User: The target is antibiotic biosynthesis monooxygenase from Bifidobacterium: MQVIYATVHVKDENKTEFVRIMTELVTKSAAEPGCAGYNLLQREDDPNEFAFVEFWPTEEAHTAHCDTEHFQTLFPQACALIEGEVEGIISNVLV

The starting antibody Fv, numbered sequentially along each chain, is: VH: QVQLVQSGAEVKKPGASVKVSCKASGYTFTSYTMNWMRQAPGQGLEWMGWIIIGTGIIKYADKFQGRVTFTLDTSISTAYMELSRLRSDDTAVYYCARSTPDYTAPFDYWGQGTLVTVSS VL: DVVMTQSPLSLPVTLGQPASISCRSSQSLVTVYSPNALHWYLQKPGQSPQLLIYKISNRASGVPDRFSGSGSGTDFTLKISRVEAEDVGVYYCMQNLYTPYTFGQGTKLEIK

Expert: Every structure and effect on binding here is a computational judgment from a model of the complex, not a measurement.

User: What do heavy-chain Y103F and F107I do together?

Expert: They are predicted to improve binding, and this becomes the working design. Like the tyrosine before it, Phe103 in CDR-H3 lies against target Phe75 and Pro76 and makes a backbone hydrogen bond with target Gln72, so the hydroxyl looks dispensable. Heavy-chain position 107 has no consistent target contact before or after. Neither replacement can be credited alone.

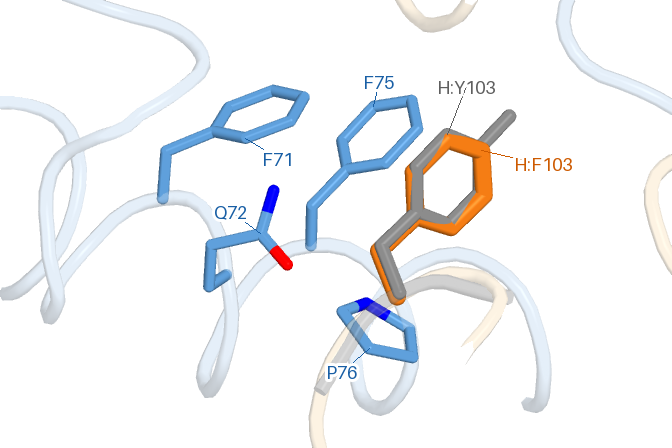
Heavy-chain Y103F with target Phe71, Gln72, Phe75 and Pro76, showing the old side chain in gray, the new in orange and target residues in blue. Throughout, dashed lines are the polar contacts of just the one model drawn; the text goes by what most predictions agree on, which may be fewer bonds.

User: What about heavy-chain D102S with light-chain Y33L?

Expert: That design ranks far worse and is set aside. Light-chain Tyr33 in CDR-L1 spans target Phe71, Phe75, Val86 and Gly88, while leucine reaches only the phenylalanines. Heavy-chain Asp102 rests against target Gln72, which serine merely grazes. Light-chain Val32 and Tyr98 also lose contacts, suggesting a wider disturbance that either replacement could cause.

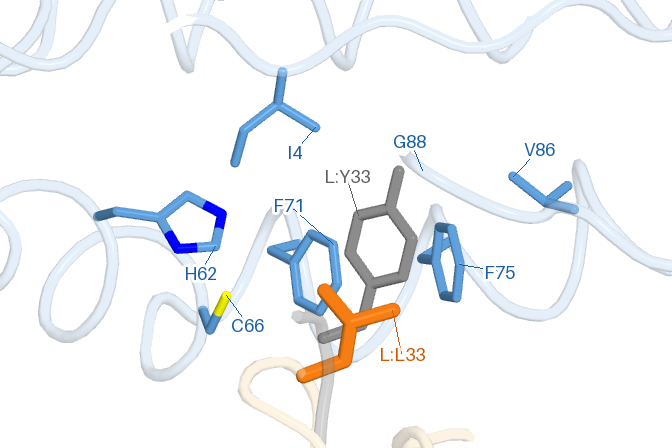
Light-chain Y33L with target Phe71, Phe75, Val86 and Gly88.

User: And light-chain Y33D alone?

Expert: Predicted affinity is far lower, so Tyr33 stays. Aspartate retains only the contact with target Phe71, and neighboring light-chain Val32 loses target Gly88. A short, charged side chain probably covers this largely nonpolar patch poorly and is costly to take out of water.

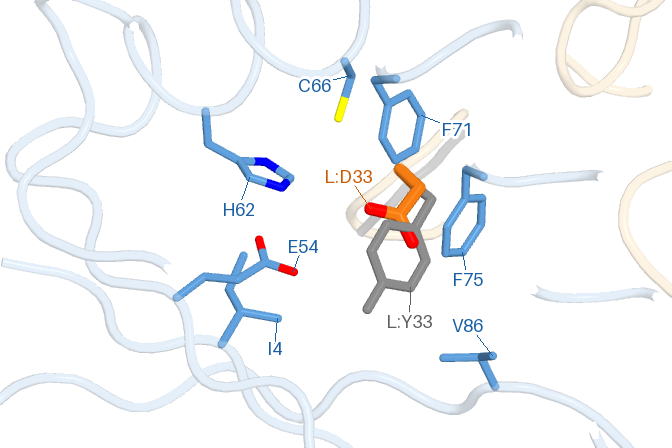
Light-chain Y33D with target Phe71, Phe75 and Val86.

User: How do heavy-chain I52N and D102G fare?

Expert: This is expected to be a much weaker binder, and the working design stands. Beforehand, Ile52 in CDR-H2 meets target Gln77 and Asp102 meets target Gln72. The variant cannot be placed reliably on the target, so its contacts are unknown. Glycine might loosen CDR-H3, but that is conjecture.

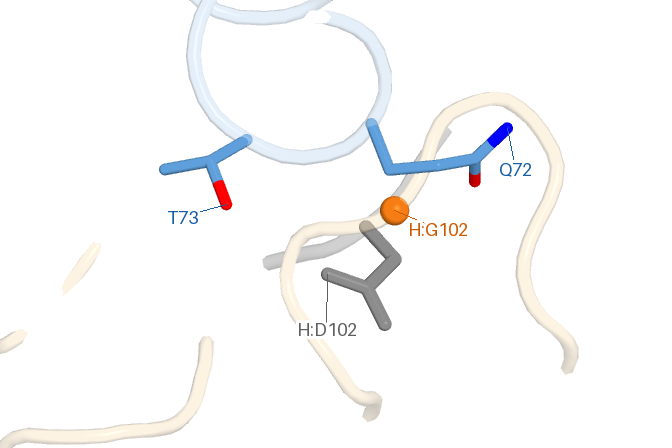
Heavy-chain D102G with target Gln72 and Thr73.

User: What happens with heavy-chain I52R and I58L?

Expert: They are predicted to diminish binding sharply, and neither is kept. Ile52 originally sits against target Gln77, while Ile58 only brushes target Ala80. A long, charged arginine may fit badly here, but there is no dependable model of the new complex to explain the result.

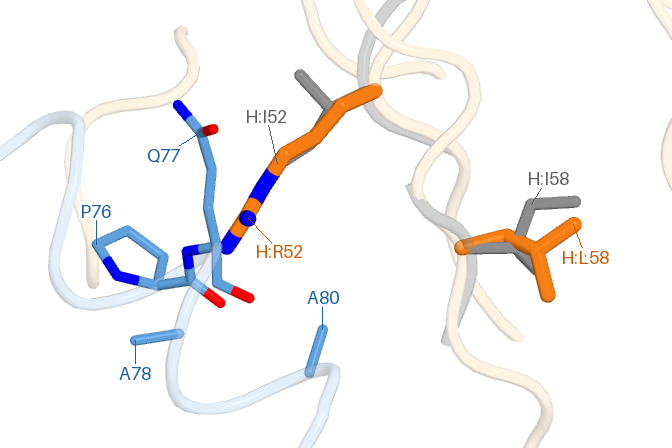
Heavy-chain I52R and I58L laid onto the earlier design's pose, with target Pro76, Gln77, Ala78 and Ala80.

User: What does light-chain P35K do?

Expert: It is predicted to boost binding and joins the working design. Neither proline nor lysine at this CDR-L1 position touches the target consistently, so contacts do not explain the gain. Removing proline's backbone constraint, or adding positive charge toward an acidic target, might contribute.

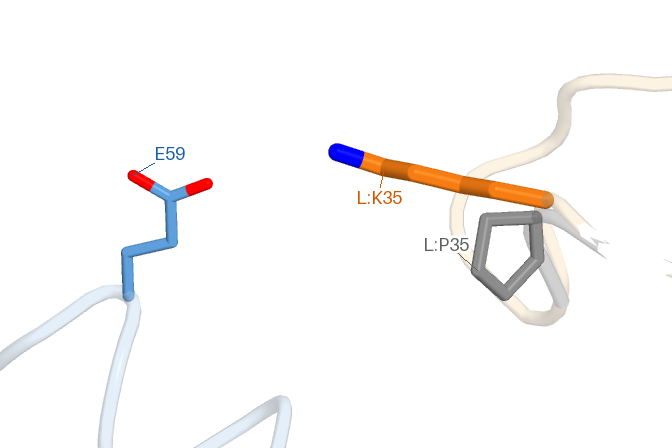
Light-chain P35K with target Glu59.

User: What if heavy-chain F103Y restores the tyrosine?

Expert: The design ranks about the same, and Phe103 stays. Both rings contact target Phe71, Gln72, Phe75 and Pro76, with the same backbone hydrogen bonding, although light-chain Tyr33 loses target Gly88. This hints that the earlier gain owed more to heavy-chain F107I, though the light chain has since changed.

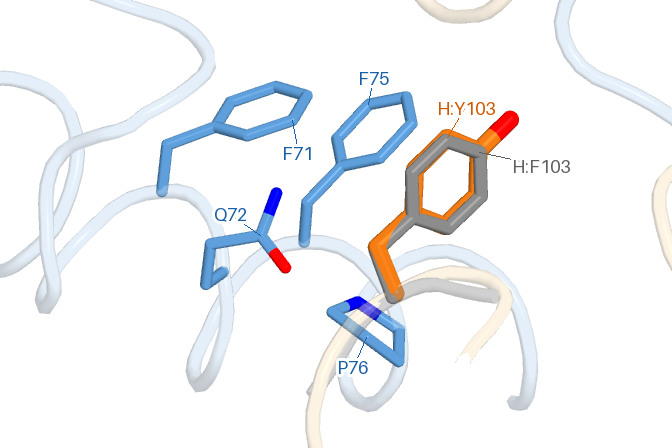
Heavy-chain F103Y with target Phe71, Gln72, Phe75 and Pro76.

User: And heavy-chain F103N?

Expert: It is predicted to impair binding greatly and is dropped. Asparagine preserves the hydrogen bonds to target Gln72 and still meets target Phe71 and Pro76, but it loses Phe75. Backbone bonding is apparently not enough, and a small polar amide seems a poor substitute for a ring against this hydrophobic surface.

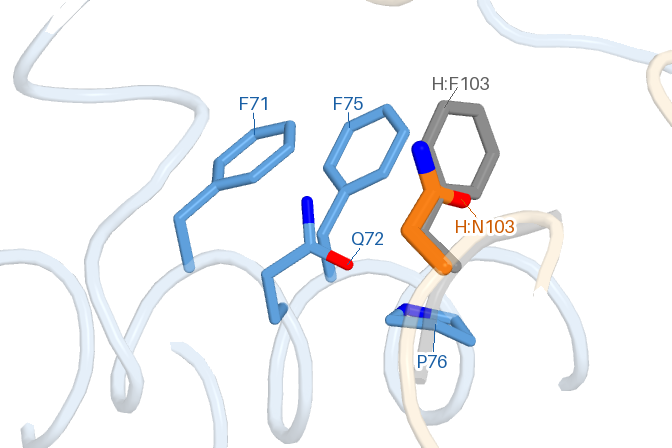
Heavy-chain F103N with target Phe71, Gln72, Phe75 and Pro76.

User: How about heavy-chain F103Y with light-chain T99V?

Expert: Predicted affinity is essentially unchanged, so the working design stands. Heavy-chain Tyr103 keeps the phenylalanine's contacts, and light-chain Tyr33 again loses target Gly88. In CDR-L3, valine gives up threonine's side-chain hydrogen bond to target Glu85 but keeps the backbone one, suggesting that this hydroxyl adds little.

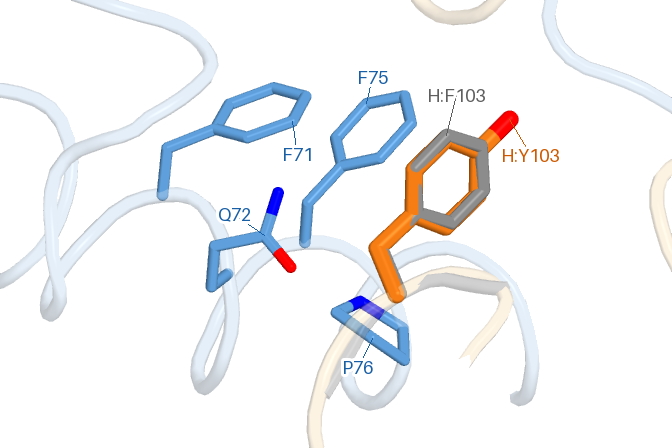
Heavy-chain F103Y beside target Phe71, Gln72, Phe75 and Pro76.

User: What is the effect of heavy-chain T55Y?

Expert: The design ranks worse, and Thr55 remains. This CDR-H2 threonine only skims target Gln77, whereas tyrosine presses against it. The added contact does not explain the decline, though a bulky ring might crowd the loop or shield the polar glutamine from water.

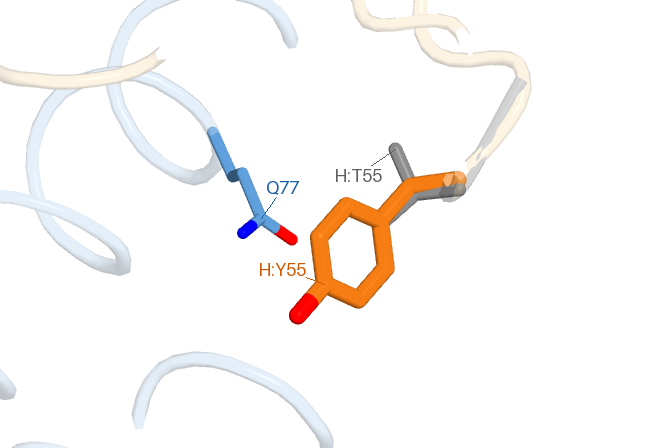
Heavy-chain T55Y with target Gln77.

User: What about heavy-chain F103Y with light-chain Y98W?

Expert: It ranks about level with the working design and is not adopted. Heavy-chain position 103 keeps its contacts, while light-chain Trp98 retains target Glu85 and also reaches Glu87. Light-chain Tyr33 gains a hydrogen bond to target Glu54 but loses Gly88. The extra contacts bring no evident net benefit.

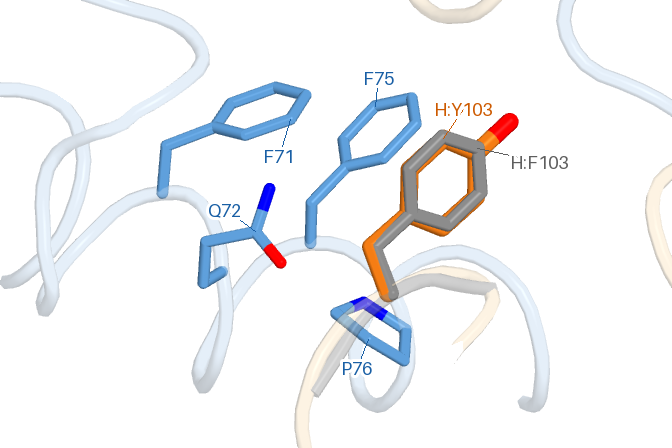
Heavy-chain F103Y shown with target Phe71, Gln72, Phe75 and Pro76.

User: And heavy-chain D102G with F103M?

Expert: This is expected to be a far weaker binder, so both are discarded. The backbone-to-backbone hydrogen bond with target Gln72 shifts from heavy-chain position 103 to Gly102. Methionine keeps another hydrogen bond to Gln72 and touches target Phe75, but loses Phe71 and Pro76. A more flexible loop, the missing ring or both could be responsible.

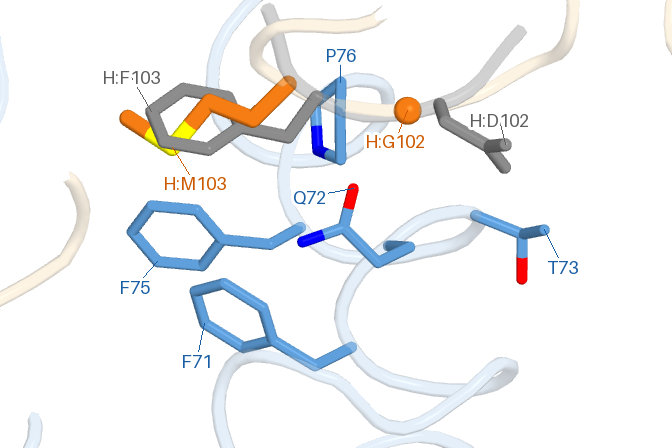
Heavy-chain F103M and D102G with target Phe71, Gln72, Thr73, Phe75 and Pro76.

User: How does light-chain V32Y fare?

Expert: It is predicted to diminish binding, so Val32 stays. Valine nestles against target Ile4, Gly88 and Ile90. Tyrosine keeps the isoleucines, reaches target His62 and hydrogen-bonds to target Gln2, but both it and light-chain Tyr33 lose Gly88. The larger side chain probably disturbs the close fit of CDR-L1.

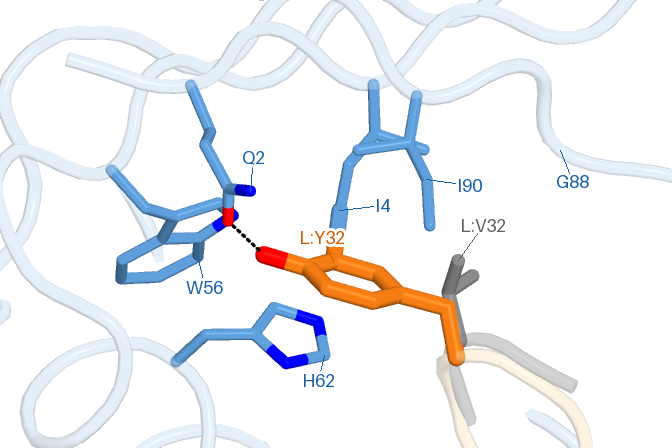
Light-chain V32Y with target Gln2, Ile4, His62, Gly88 and Ile90.

User: What do heavy-chain I52N and D102K do?

Expert: Predicted affinity is higher, and both enter the working design. Lys102 keeps aspartate's contact with target Gln72 and adds a salt bridge to target Glu69. Position 52 only grazes target Gln77 before and after, while heavy-chain Trp50 gains target Pro76. Swapping a negative charge for a positive one near a glutamate is a plausible cause, although no design isolates it.

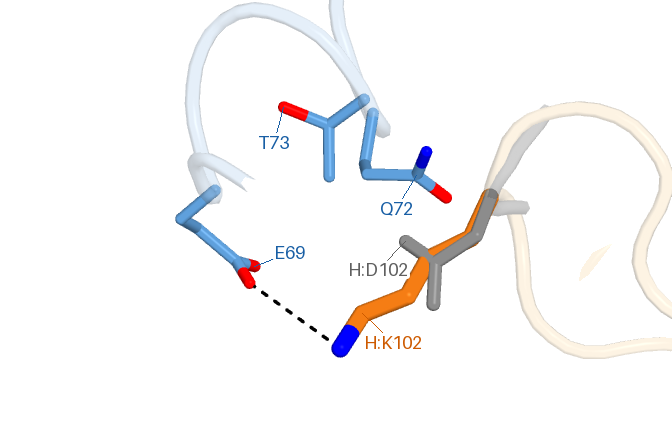
Heavy-chain D102K with target Glu69, Gln72 and Thr73.

User: What about heavy-chain F103T with light-chain V32Y?

Expert: The pair ranks far worse and is left out. No trustworthy arrangement emerges from which to read new contacts. The design removes the ring facing target Phe71, Phe75 and Pro76 and adds bulk beside target Ile4, Gly88 and Ile90. Earlier single replacements suggest that both changes could hurt.

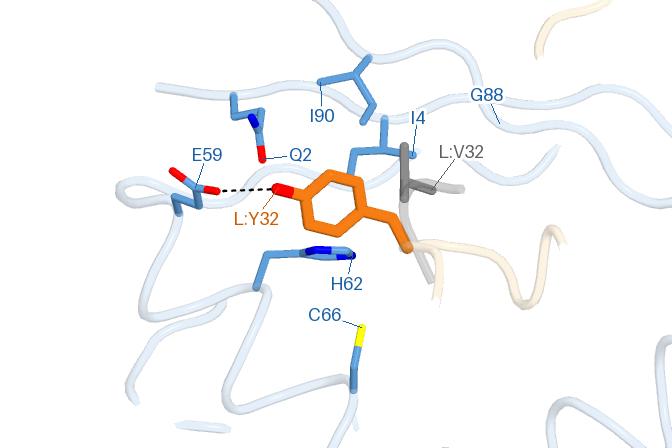
Light-chain V32Y with target Ile4, His62, Gly88 and Ile90.

User: And heavy-chain S31D with F103Y?

Expert: Predicted binding hardly changes, and the working design is retained. Position 31 in CDR-H1 makes no lasting target contact as either residue. Tyr103 reproduces the phenylalanine's contacts, though heavy-chain Trp50 loses target Pro76. The two rings again look interchangeable.

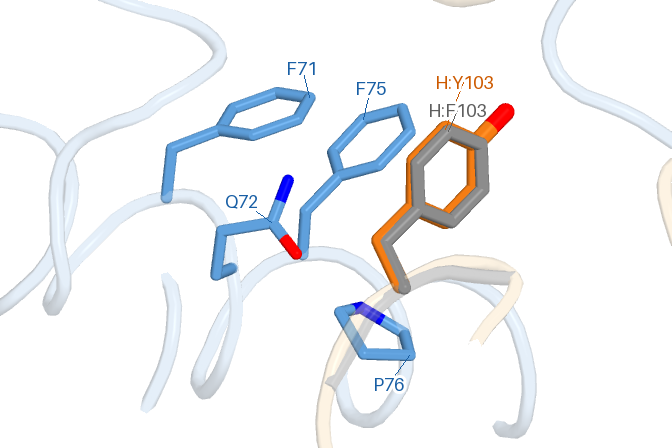
Heavy-chain F103Y alongside target Phe71, Gln72, Phe75 and Pro76.

User: What happens with light-chain Y33R and L97N?

Expert: They are predicted to impair binding and are not carried forward. Arg33 still reaches target Phe71 and Phe75 but gives up Val86 and Gly88. Asn97 loses leucine's faint contact with target Glu85, and light-chain Tyr98 loses Glu85 too. This fits a preference for tyrosine at position 33, though either replacement may contribute.

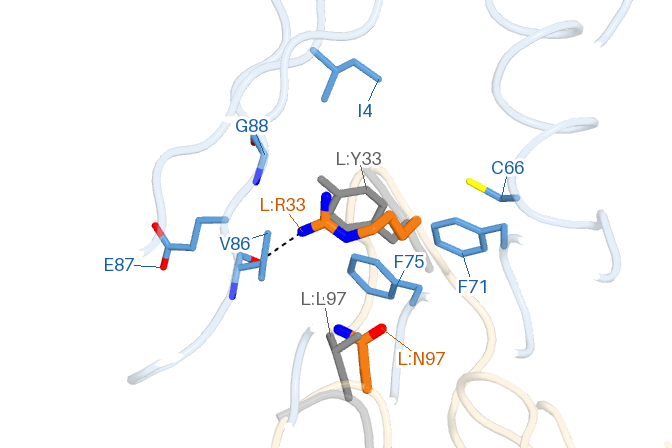
Light-chain Y33R and L97N with target Phe71, Phe75, Val86, Glu87 and Gly88.

User: How about heavy-chain K59M with light-chain V32Q?

Expert: Predicted affinity is much lower, so neither is kept. In the working design, heavy-chain Lys59 lies against target Ala80, and light-chain Val32 against target Ile4, Gly88 and Ile90. Polar glutamine may suit those isoleucines poorly, but the variant's placement is too uncertain to reveal contacts, and the replacements' effects cannot be separated.

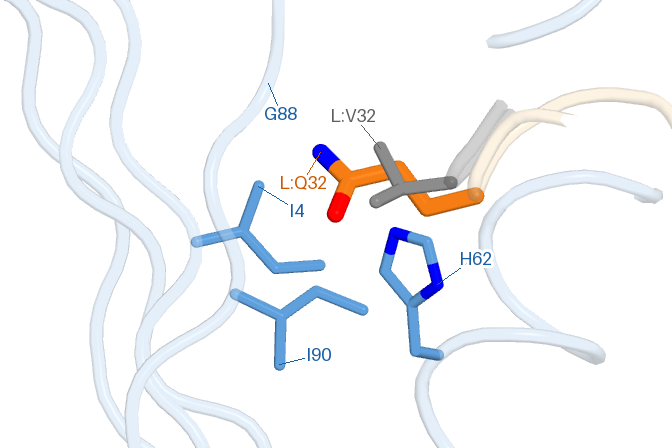
Light-chain V32Q laid onto the earlier design's pose, with target Ile4, His62, Gly88 and Ile90.

User: Which design ranks best overall?

Expert: The one carrying heavy-chain I52N, D102K, Y103F and F107I with light-chain P35K. It is expected to be a far stronger binder than the starting antibody, and its interface is modelled with confidence.

Its sequence is: VH: QVQLVQSGAEVKKPGASVKVSCKASGYTFTSYTMNWMRQAPGQGLEWMGWINIGTGIIKYADKFQGRVTFTLDTSISTAYMELSRLRSDDTAVYYCARSTPKFTAPIDYWGQGTLVTVSS VL: DVVMTQSPLSLPVTLGQPASISCRSSQSLVTVYSKNALHWYLQKPGQSPQLLIYKISNRASGVPDRFSGSGSGTDFTLKISRVEAEDVGVYYCMQNLYTPYTFGQGTKLEIK

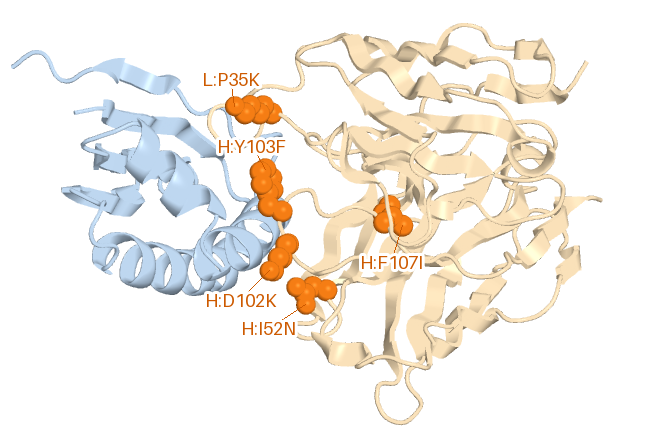
The final complex, with the target pale blue, the binder pale orange and side chains that differ from the start as orange spheres.

User: What does this target want from a binder?

Expert: The predictions favor aromatic rings against target Phe71 and Phe75. Heavy-chain position 103 takes phenylalanine or tyrosine, with its backbone bonded to target Gln72, and light-chain Tyr33 extends the coverage to target Val86 and Gly88. Beside it, compact, nonpolar light-chain Val32 suits target Ile4, Gly88 and Ile90.

Around that core, they favor heavy-chain Lys102 near target Glu69, at least alongside heavy-chain Asn52. Heavy-chain Trp50, Ile57 and Lys59 cover target Pro76, Gln77 and Ala80. Light-chain Tyr98 and Thr99 meet target Glu85 and appear to tolerate tryptophan and valine, respectively. Light-chain Lys35, and possibly heavy-chain Ile107, help without consistent contact.

The predictions argue against giving up the ring at heavy-chain 103 or light-chain 33, and against bulky rings at light-chain 32 or heavy-chain 55, even when they add contacts. Glycine or serine at heavy-chain 102 also looks best avoided, although that evidence comes only from paired replacements.